Q: The target is an ankyrin repeat domain-containing protein from a bacterium, and the sequence shown may be one domain of it.
Target: MVKEFVIAAHGNLEKTKVMLAAEPGLVNATWDWGGGDFEQAIGGAGHMGRKDIADFLISQGARMDIFVAAMLGDLDLVKAWLQAQPHQATARGPHGIPLLVHAQMGAKNGVKEASGVVEFLQSMAASQKA
The binder is an 84-residue minibinder.
Starting binder: HSSSERRRRLMEEFRRILEELLERADEEHREKLRKMVAAFMNGENPTEDLKQLMADIPEDMDEEDVELFFKLMRLMVELMEEEQ

Predicted structure:
Amino acid sequence: MVKEFVIAAHGNLEKTKVMLAAEPGLVNATWDWGGGDFEQAIGGAGHMGRKDIADFLISQGARMDIFVAAMLGDLDLVKAWLQAQPHQATARGPHGIPLLVHAQMGAKNGVKEASGVVEFLQSMAASQKA
Amino acid sequence: HSSSERRRRLMEEFRRILEELLERADEEHREKLRKMVAAFMNGENPTEDLKQLMADIPEDMDEEDVELFFKLMRLMVELMEEEQ
């Protein structure tokens, strides 16, 4: 069940592991919450700041995006992504959640490197207003 | 008057979803939902309250509750954009 797996990845690492072991095809399965709000399991881990779940999913072949990279604090990857796709700076992830909030959730949950992404994204926003 | 009409429709849908969530939520989540909505209705930025509520969601949420909550989040974003 794709919806159940995506929900589990928002905060239940053990259920995520059990479900993926039983059905490996779920790793990149996508759920449409309606209105084009598409989410994969790793996206749920991303906006919830769950590095442990995101790392597990990556180890199992989950595809990454800029939102997950921001939560994980990978500043070099975030910068490279924005160099290639500048409009992603204002893009919204699942449920309309901004890129900055992904980094903030990582920092809140103890991903120290995510604070550097928070600072970088905030400096970009300040420059665009100026 | 289309933006005013759209904002009114969004607010009506927001209230409907919120009422259903409050009826379904346990007391802990109901309190957090009320705090978030109070911040939003007062013109405050609800982001910090939203992050706290999101952190508490994952382990025992009914699938229907998750759907309603994510729809509420999207409505909040749309309403915030209408105010600008």
Which surface of the target does the binder cover?

A: It covers a surface with a greasy middle and charged edges. The target's Trp33, His47, Met48, His95 and Ile97 lie towards the middle, with Ile7 and His10 close by. Lys3, Asp37, Arg92 and Lys108 supply charge, and Val101, Gln104 and Met105 form a further helical patch. The binder meets this with two helices. Helix 3 brings Lys51 and Met54, while helix 4 brings Glu63, Val66, Glu67, Phe70, Met73, Arg74, Val77 and Glu81. Every structure and every ranking discussed here comes from computation, not from a laboratory measurement.

Q: Take a mutant with three substitutions in helix 4: tryptophan in place of Glu63, glutamine in place of Arg74 and phenylalanine in place of Glu81. How should it be ranked against the working design in binding the target?

A: Below it, by prediction, so the working design stays as it is. Glu63 pairs with the target's Lys3, Arg74 with Asp37 and Glu81 with Arg92. All three substitutions remove a charge that has an opposite partner, which probably hurts, but the mutant cannot show which loss matters most. The new side chains have no reliable modelled position.

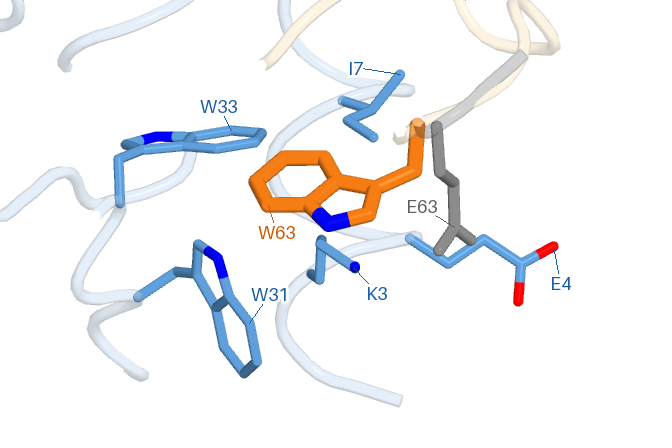
Tryptophan in place of Glu63, laid onto the earlier design's pose, with the target's Lys3, Glu4, Ile7, Trp31 and Trp33. Each close-up shows one of several predicted models, with close polar atoms joined by dashes; some don't hold up in repeat predictions, and the text doesn't count them.

Q: Next, arginine in place of Lys51, in helix 3. Has binding to the target improved over the working design?

A: No, predicted binding is on a par, and the substitution is not kept. Lys51 touches the target's Met105, and its backbone hydrogen-bonds to Lys108. Arg51 still touches Met105, though that backbone bond is no longer listed. One long, positively charged side chain replaces another, which may be why little changes.

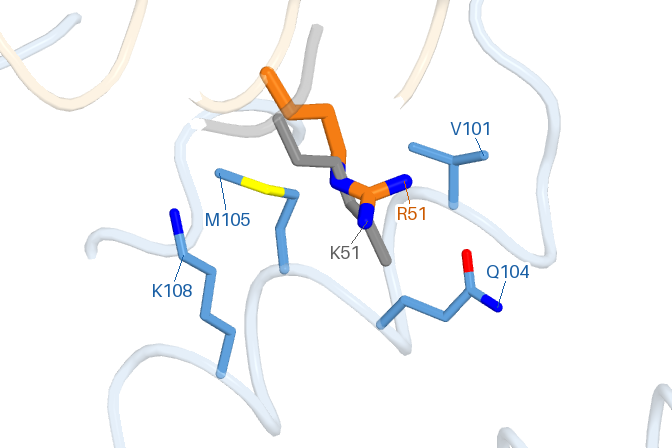
Arginine in place of Lys51, with the target's Val101, Gln104, Met105 and Lys108.

Q: Does alanine in place of Phe70, in helix 4, give the binder better affinity for the target than the working design has?

A: No, poorer affinity is predicted, and Phe70 stays. Its ring sits among the target's His10, Trp33, His47 and His95. Alanine is far smaller and probably leaves much of that contact unfilled. No dependable contacts can be assigned to it.

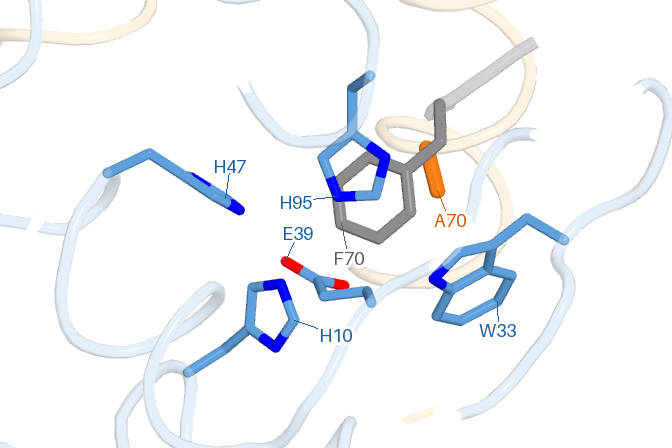
Alanine in place of Phe70, with the target's His10, Trp33, Glu39, His47 and His95.

Q: How does methionine in place of Phe70 rank against the working design?

A: Below it, according to the predictions, so phenylalanine is retained. Methionine is greasy and fairly large, but it has no aromatic ring. Bulk alone therefore seems not to be enough beside Trp33 and the three histidines, although the model leaves the new side chain's position uncertain.

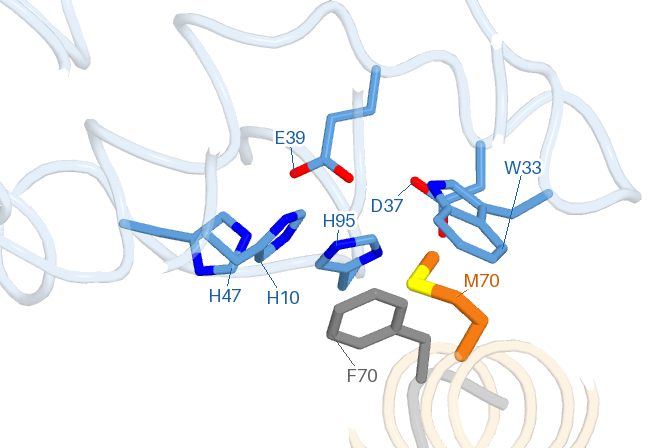
Methionine in place of Phe70, laid onto the earlier design's pose, with the target's His10, Trp33, Asp37, Glu39, His47 and His95.

Q: Is binding improved by isoleucine in place of Glu63, at the start of helix 4?

A: No, it is predicted to decline, and Glu63 remains. Glu63 touches the target's Lys3 and Ile7 and forms a salt bridge with Lys3, despite having the like-charged Glu4 nearby. Isoleucine could suit Ile7 but cannot pair with Lys3, so the lost charge is the likelier reason.

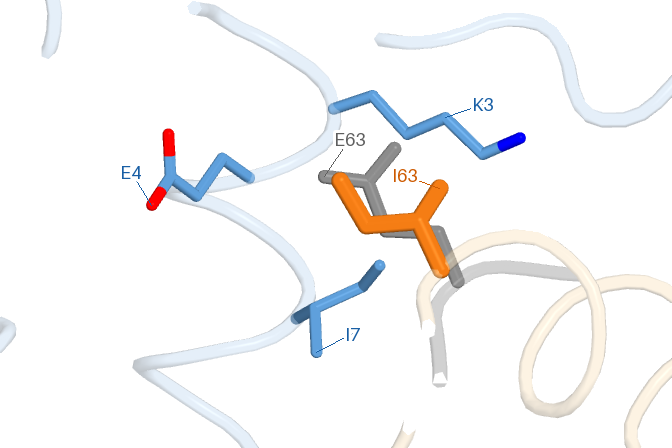
Isoleucine in place of Glu63, with the target's Lys3, Glu4 and Ile7.

Q: Does tyrosine in place of Ala55, in helix 3, bring better affinity than the working design has?

A: No, about equal affinity is expected, and the working design does not change. Ala55 makes only slight contact with the target's Lys108. Tyrosine is much larger, yet its position is not modelled with confidence, so the contacts do not explain why the result is level.

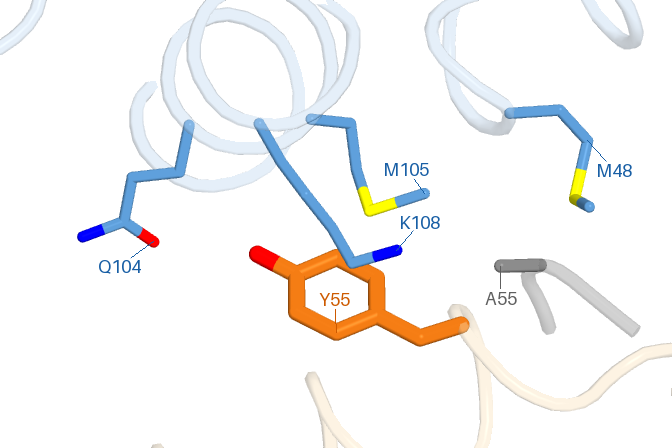
Tyrosine in place of Ala55, with the target's Met48, Gln104, Met105 and Lys108.

Q: Where does arginine in place of Glu67, in helix 4, rank against the working design?

A: Below it, by prediction, so Glu67 is kept. Glu67 forms a salt bridge with the target's Lys3 and lies against Trp33. Arginine reverses the charge, and repulsion from Lys3 probably replaces the attraction.

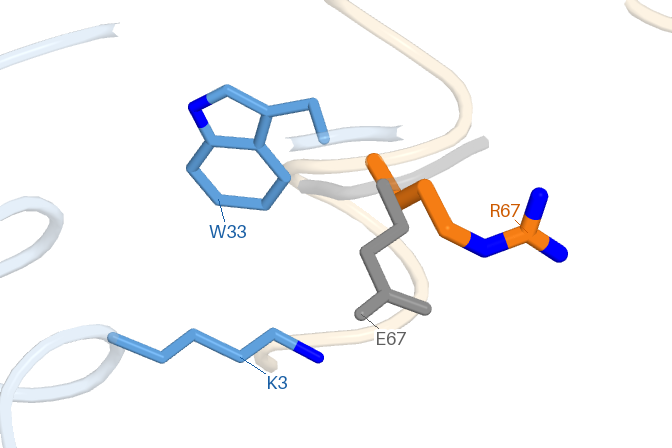
Arginine in place of Glu67, with the target's Lys3 and Trp33.

Q: Has binding improved with tyrosine in place of Met54, in helix 3?

A: No, the predictions show a decline, and Met54 stays. It touches the target's His47, Met48 and Ile97. Tyrosine is bulkier, rigid and partly polar, so it may suit this greasy spot less well. Its own contacts cannot be read reliably.

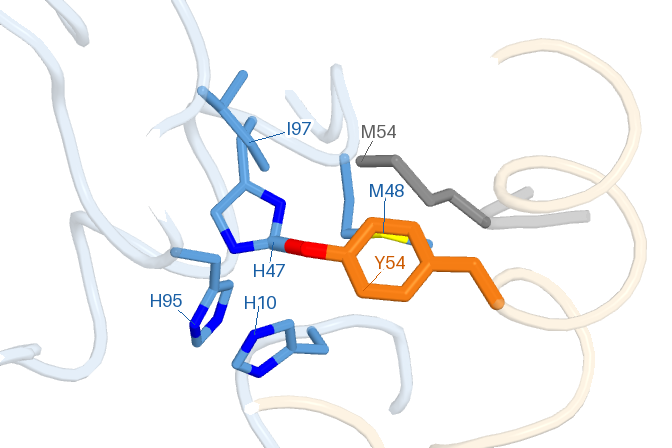
Tyrosine in place of Met54, with the target's His10, His47, Met48, His95 and Ile97.

Q: Does histidine in place of Phe70 give better affinity than the working design has?

A: No, poorer affinity is predicted, and phenylalanine remains. Histidine keeps an aromatic ring, but a smaller and more polar one. Aromaticity by itself therefore appears insufficient among Trp33 and the target's own histidines.

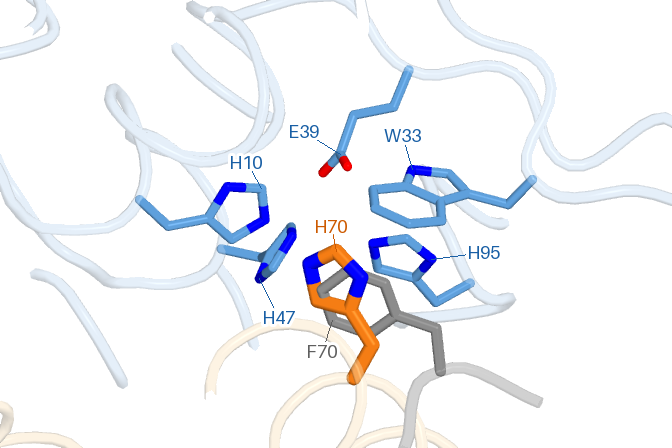
Histidine in place of Phe70, with the target's His10, Trp33, Glu39, His47 and His95.

Q: Consider a mutant with glutamate in place of Gln52, leucine in place of Met54 and leucine in place of Met73. How does it rank against the working design?

A: Above it, by prediction, and all three substitutions carry forward. Gln52 has only slight contact with the target's Lys108, whereas Glu52 forms a salt bridge with it. Leu54 keeps Met48 and gains Met105, but no longer touches His47 or Ile97. Leu73 keeps Ile97 and adds His95. Elsewhere, Val66 loses its contact with Ile7. The new charge pair is a plausible contributor, but the three changes are not tested apart.

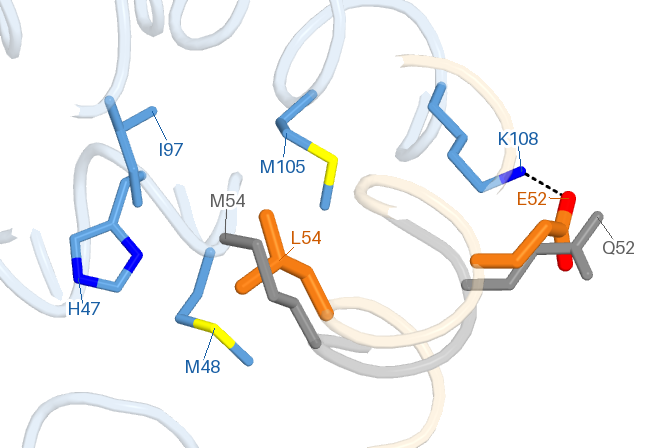
Leucine in place of Met54 and glutamate in place of Gln52, with the target's His47, Met48, Ile97, Met105 and Lys108.

Q: On that updated design, what of alanine in place of Glu59, arginine in place of Phe70 and aspartate in place of Glu81? Is binding improved?

A: No, it is predicted to fall by a large margin, and none of the three is kept. Glu59, in the loop before helix 4, touches the target's Gly11, and Phe70 still fills its aromatic site. Glu81 no longer has a lasting contact to lose. Putting a charged, non-aromatic arginine at position 70 probably hurts, but the shares of the three cannot be separated.

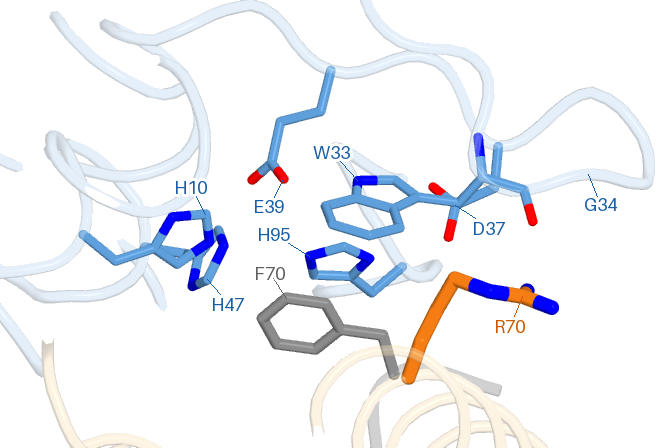
Arginine in place of Phe70, with the target's His10, Trp33, Gly34, Asp37, Glu39, His47 and His95.

Q: Does serine in place of Phe70 give better affinity than the working design has?

A: No, far poorer affinity is predicted, so Phe70 stays. Serine is both small and polar, and probably cannot replace the ring's broad contact with Trp33 and the histidines.

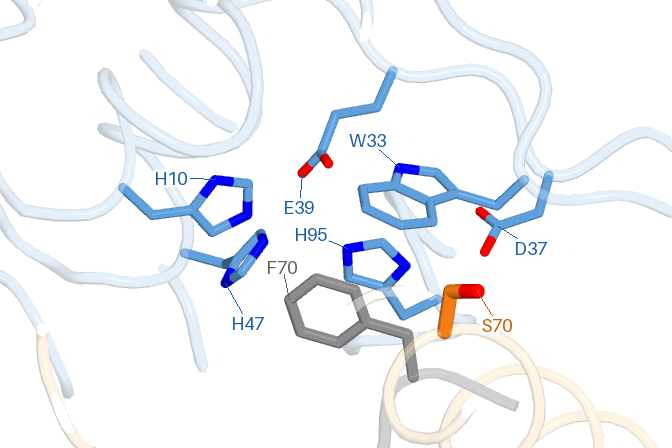
Serine in place of Phe70, laid onto the earlier design's pose, with the target's His10, Trp33, Asp37, Glu39, His47 and His95.

Q: And asparagine in place of Phe70: how does that mutant rank?

A: Below the working design, by prediction, and it is not adopted. Asparagine is larger than serine but still polar and without a ring, so it is likely a poor match for the same aromatic surroundings.

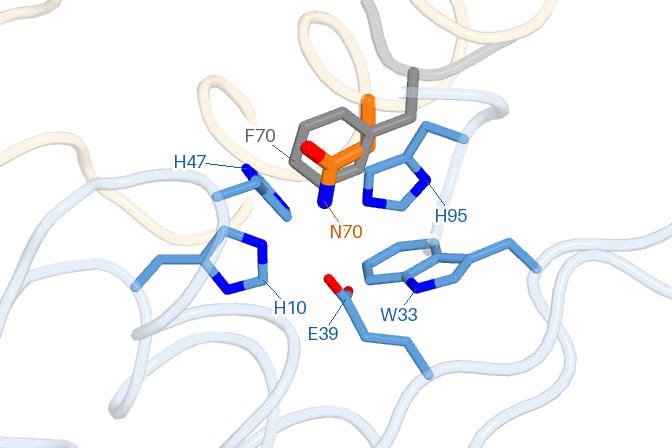
Asparagine in place of Phe70, with the target's His10, Trp33, Glu39, His47 and His95.

Q: Is binding improved by aspartate in place of Thr47, in helix 3?

A: Yes, by a large margin in the predictions, and Asp47 joins the working design. Thr47 makes only faint contact with the target's Val101 and Gln104, while Asp47 rests against Val101. Other binder residues gain too: Met61 reaches Ile7, and the side chain of Arg74 touches Trp33 and hydrogen-bonds to its backbone. Aspartate gains no charge partner on the target, so its direct contact does not explain so large a gain.

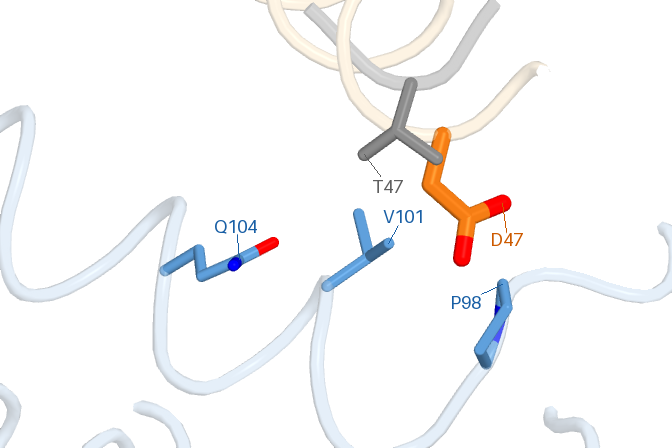
Aspartate in place of Thr47, with the target's Pro98, Val101 and Gln104.

Q: Now valine in place of Leu54, leucine in place of Phe70 and serine in place of Leu73, all together. Does this mutant have better affinity than the working design?

A: No, far poorer affinity is predicted, and all three are dropped. Leu54 now touches the target's Met48, Ile97 and Met105, and Leu73 touches His95 and Ile97. The mutant trims both leucines and removes the ring at position 70. Less greasy contact is a likely cause, though no single substitution can be blamed.

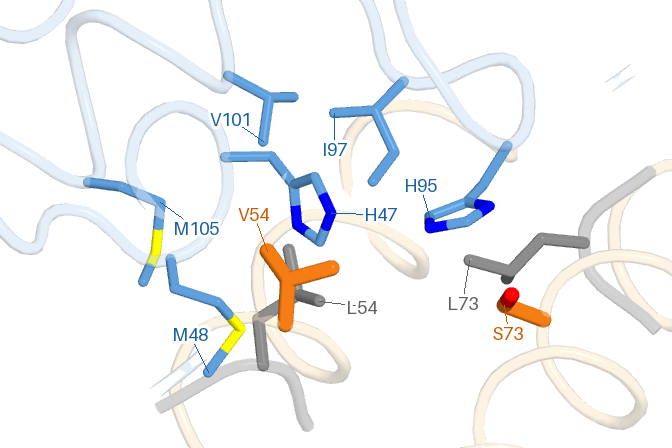
Valine in place of Leu54 and serine in place of Leu73, with the target's His47, Met48, His95, Ile97, Val101 and Met105.

Q: How does valine in place of Lys51 rank against the working design?

A: Above it, by prediction, so Val51 is carried forward. Lys51 touches the target's Gln104 and Met105. Val51 touches both and adds Val101 and Lys108, while the neighbouring Leu50 gains Val101. A compact, uncharged side chain probably suits this patch better than a positive one near Lys108.

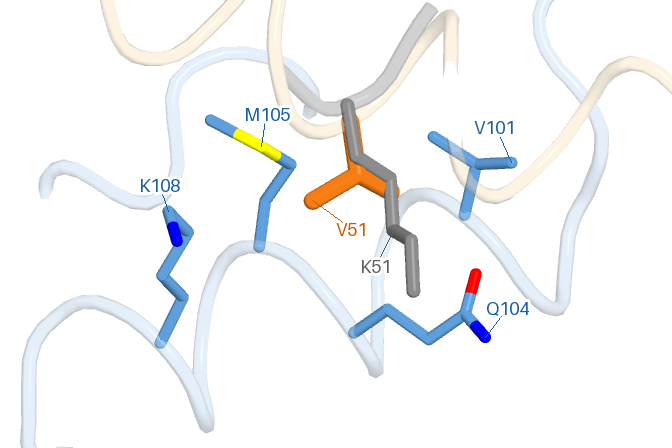
Valine in place of Lys51, with the target's Val101, Gln104, Met105 and Lys108.

Q: Has binding improved with glutamate in place of Ser4, in helix 1?

A: No, predicted binding is on a par, and Ser4 stays. Neither side chain has a lasting contact with the target, which fits the lack of any clear effect.

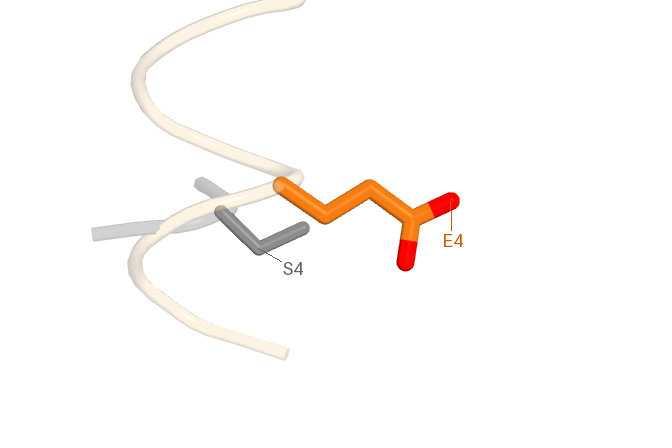
Glutamate in place of Ser4, with no target residue close enough to be drawn.

Q: Which design is the overall best, then?

A: The one carrying Asp47, Val51, Glu52, Leu54 and Leu73, which is predicted to bind far better than the starting binder.
Final binder: HSSSERRRRLMEEFRRILEELLERADEEHREKLRKMVAAFMNGENPDEDLVELLADIPEDMDEEDVELFFKLLRLMVELMEEEQ

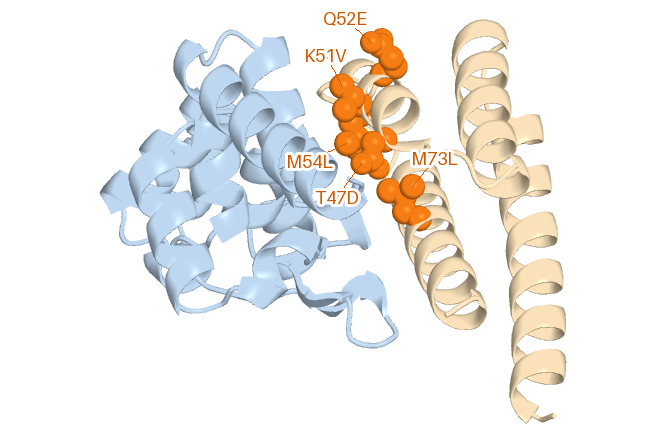
The whole final complex, with the target in pale blue, the binder in pale orange and the side chains that differ from the start as orange spheres.

Q: What does this target want from a binder?

A: The predictions favor a large, greasy aromatic side chain at position 70, set among the target's His10, Trp33, His47 and His95. Alanine, methionine, histidine, serine and asparagine each rank lower there on their own. Arginine and leucine appear only in losing combinations, so their separate effects are less certain.

Near Lys3, the predictions favor glutamate at positions 63 and 67: isoleucine at 63 and arginine at 67 both rank lower. Arg74 pairs with Asp37 and is best kept, although its loss is tested only alongside others.

On helix 3, valine is favored at position 51 against Val101, Gln104 and Met105, while lysine and arginine there rank level with each other. Glu52 offers a partner for Lys108, and leucine works at positions 54 and 73, but these three arrive together and their credit is shared. Tyrosine at 54 is best avoided. Asp47 is strongly favored, for reasons the contacts leave open. Changes at position 55, or at position 4 away from the interface, look unlikely to help much on the evidence of the one substitution tried at each.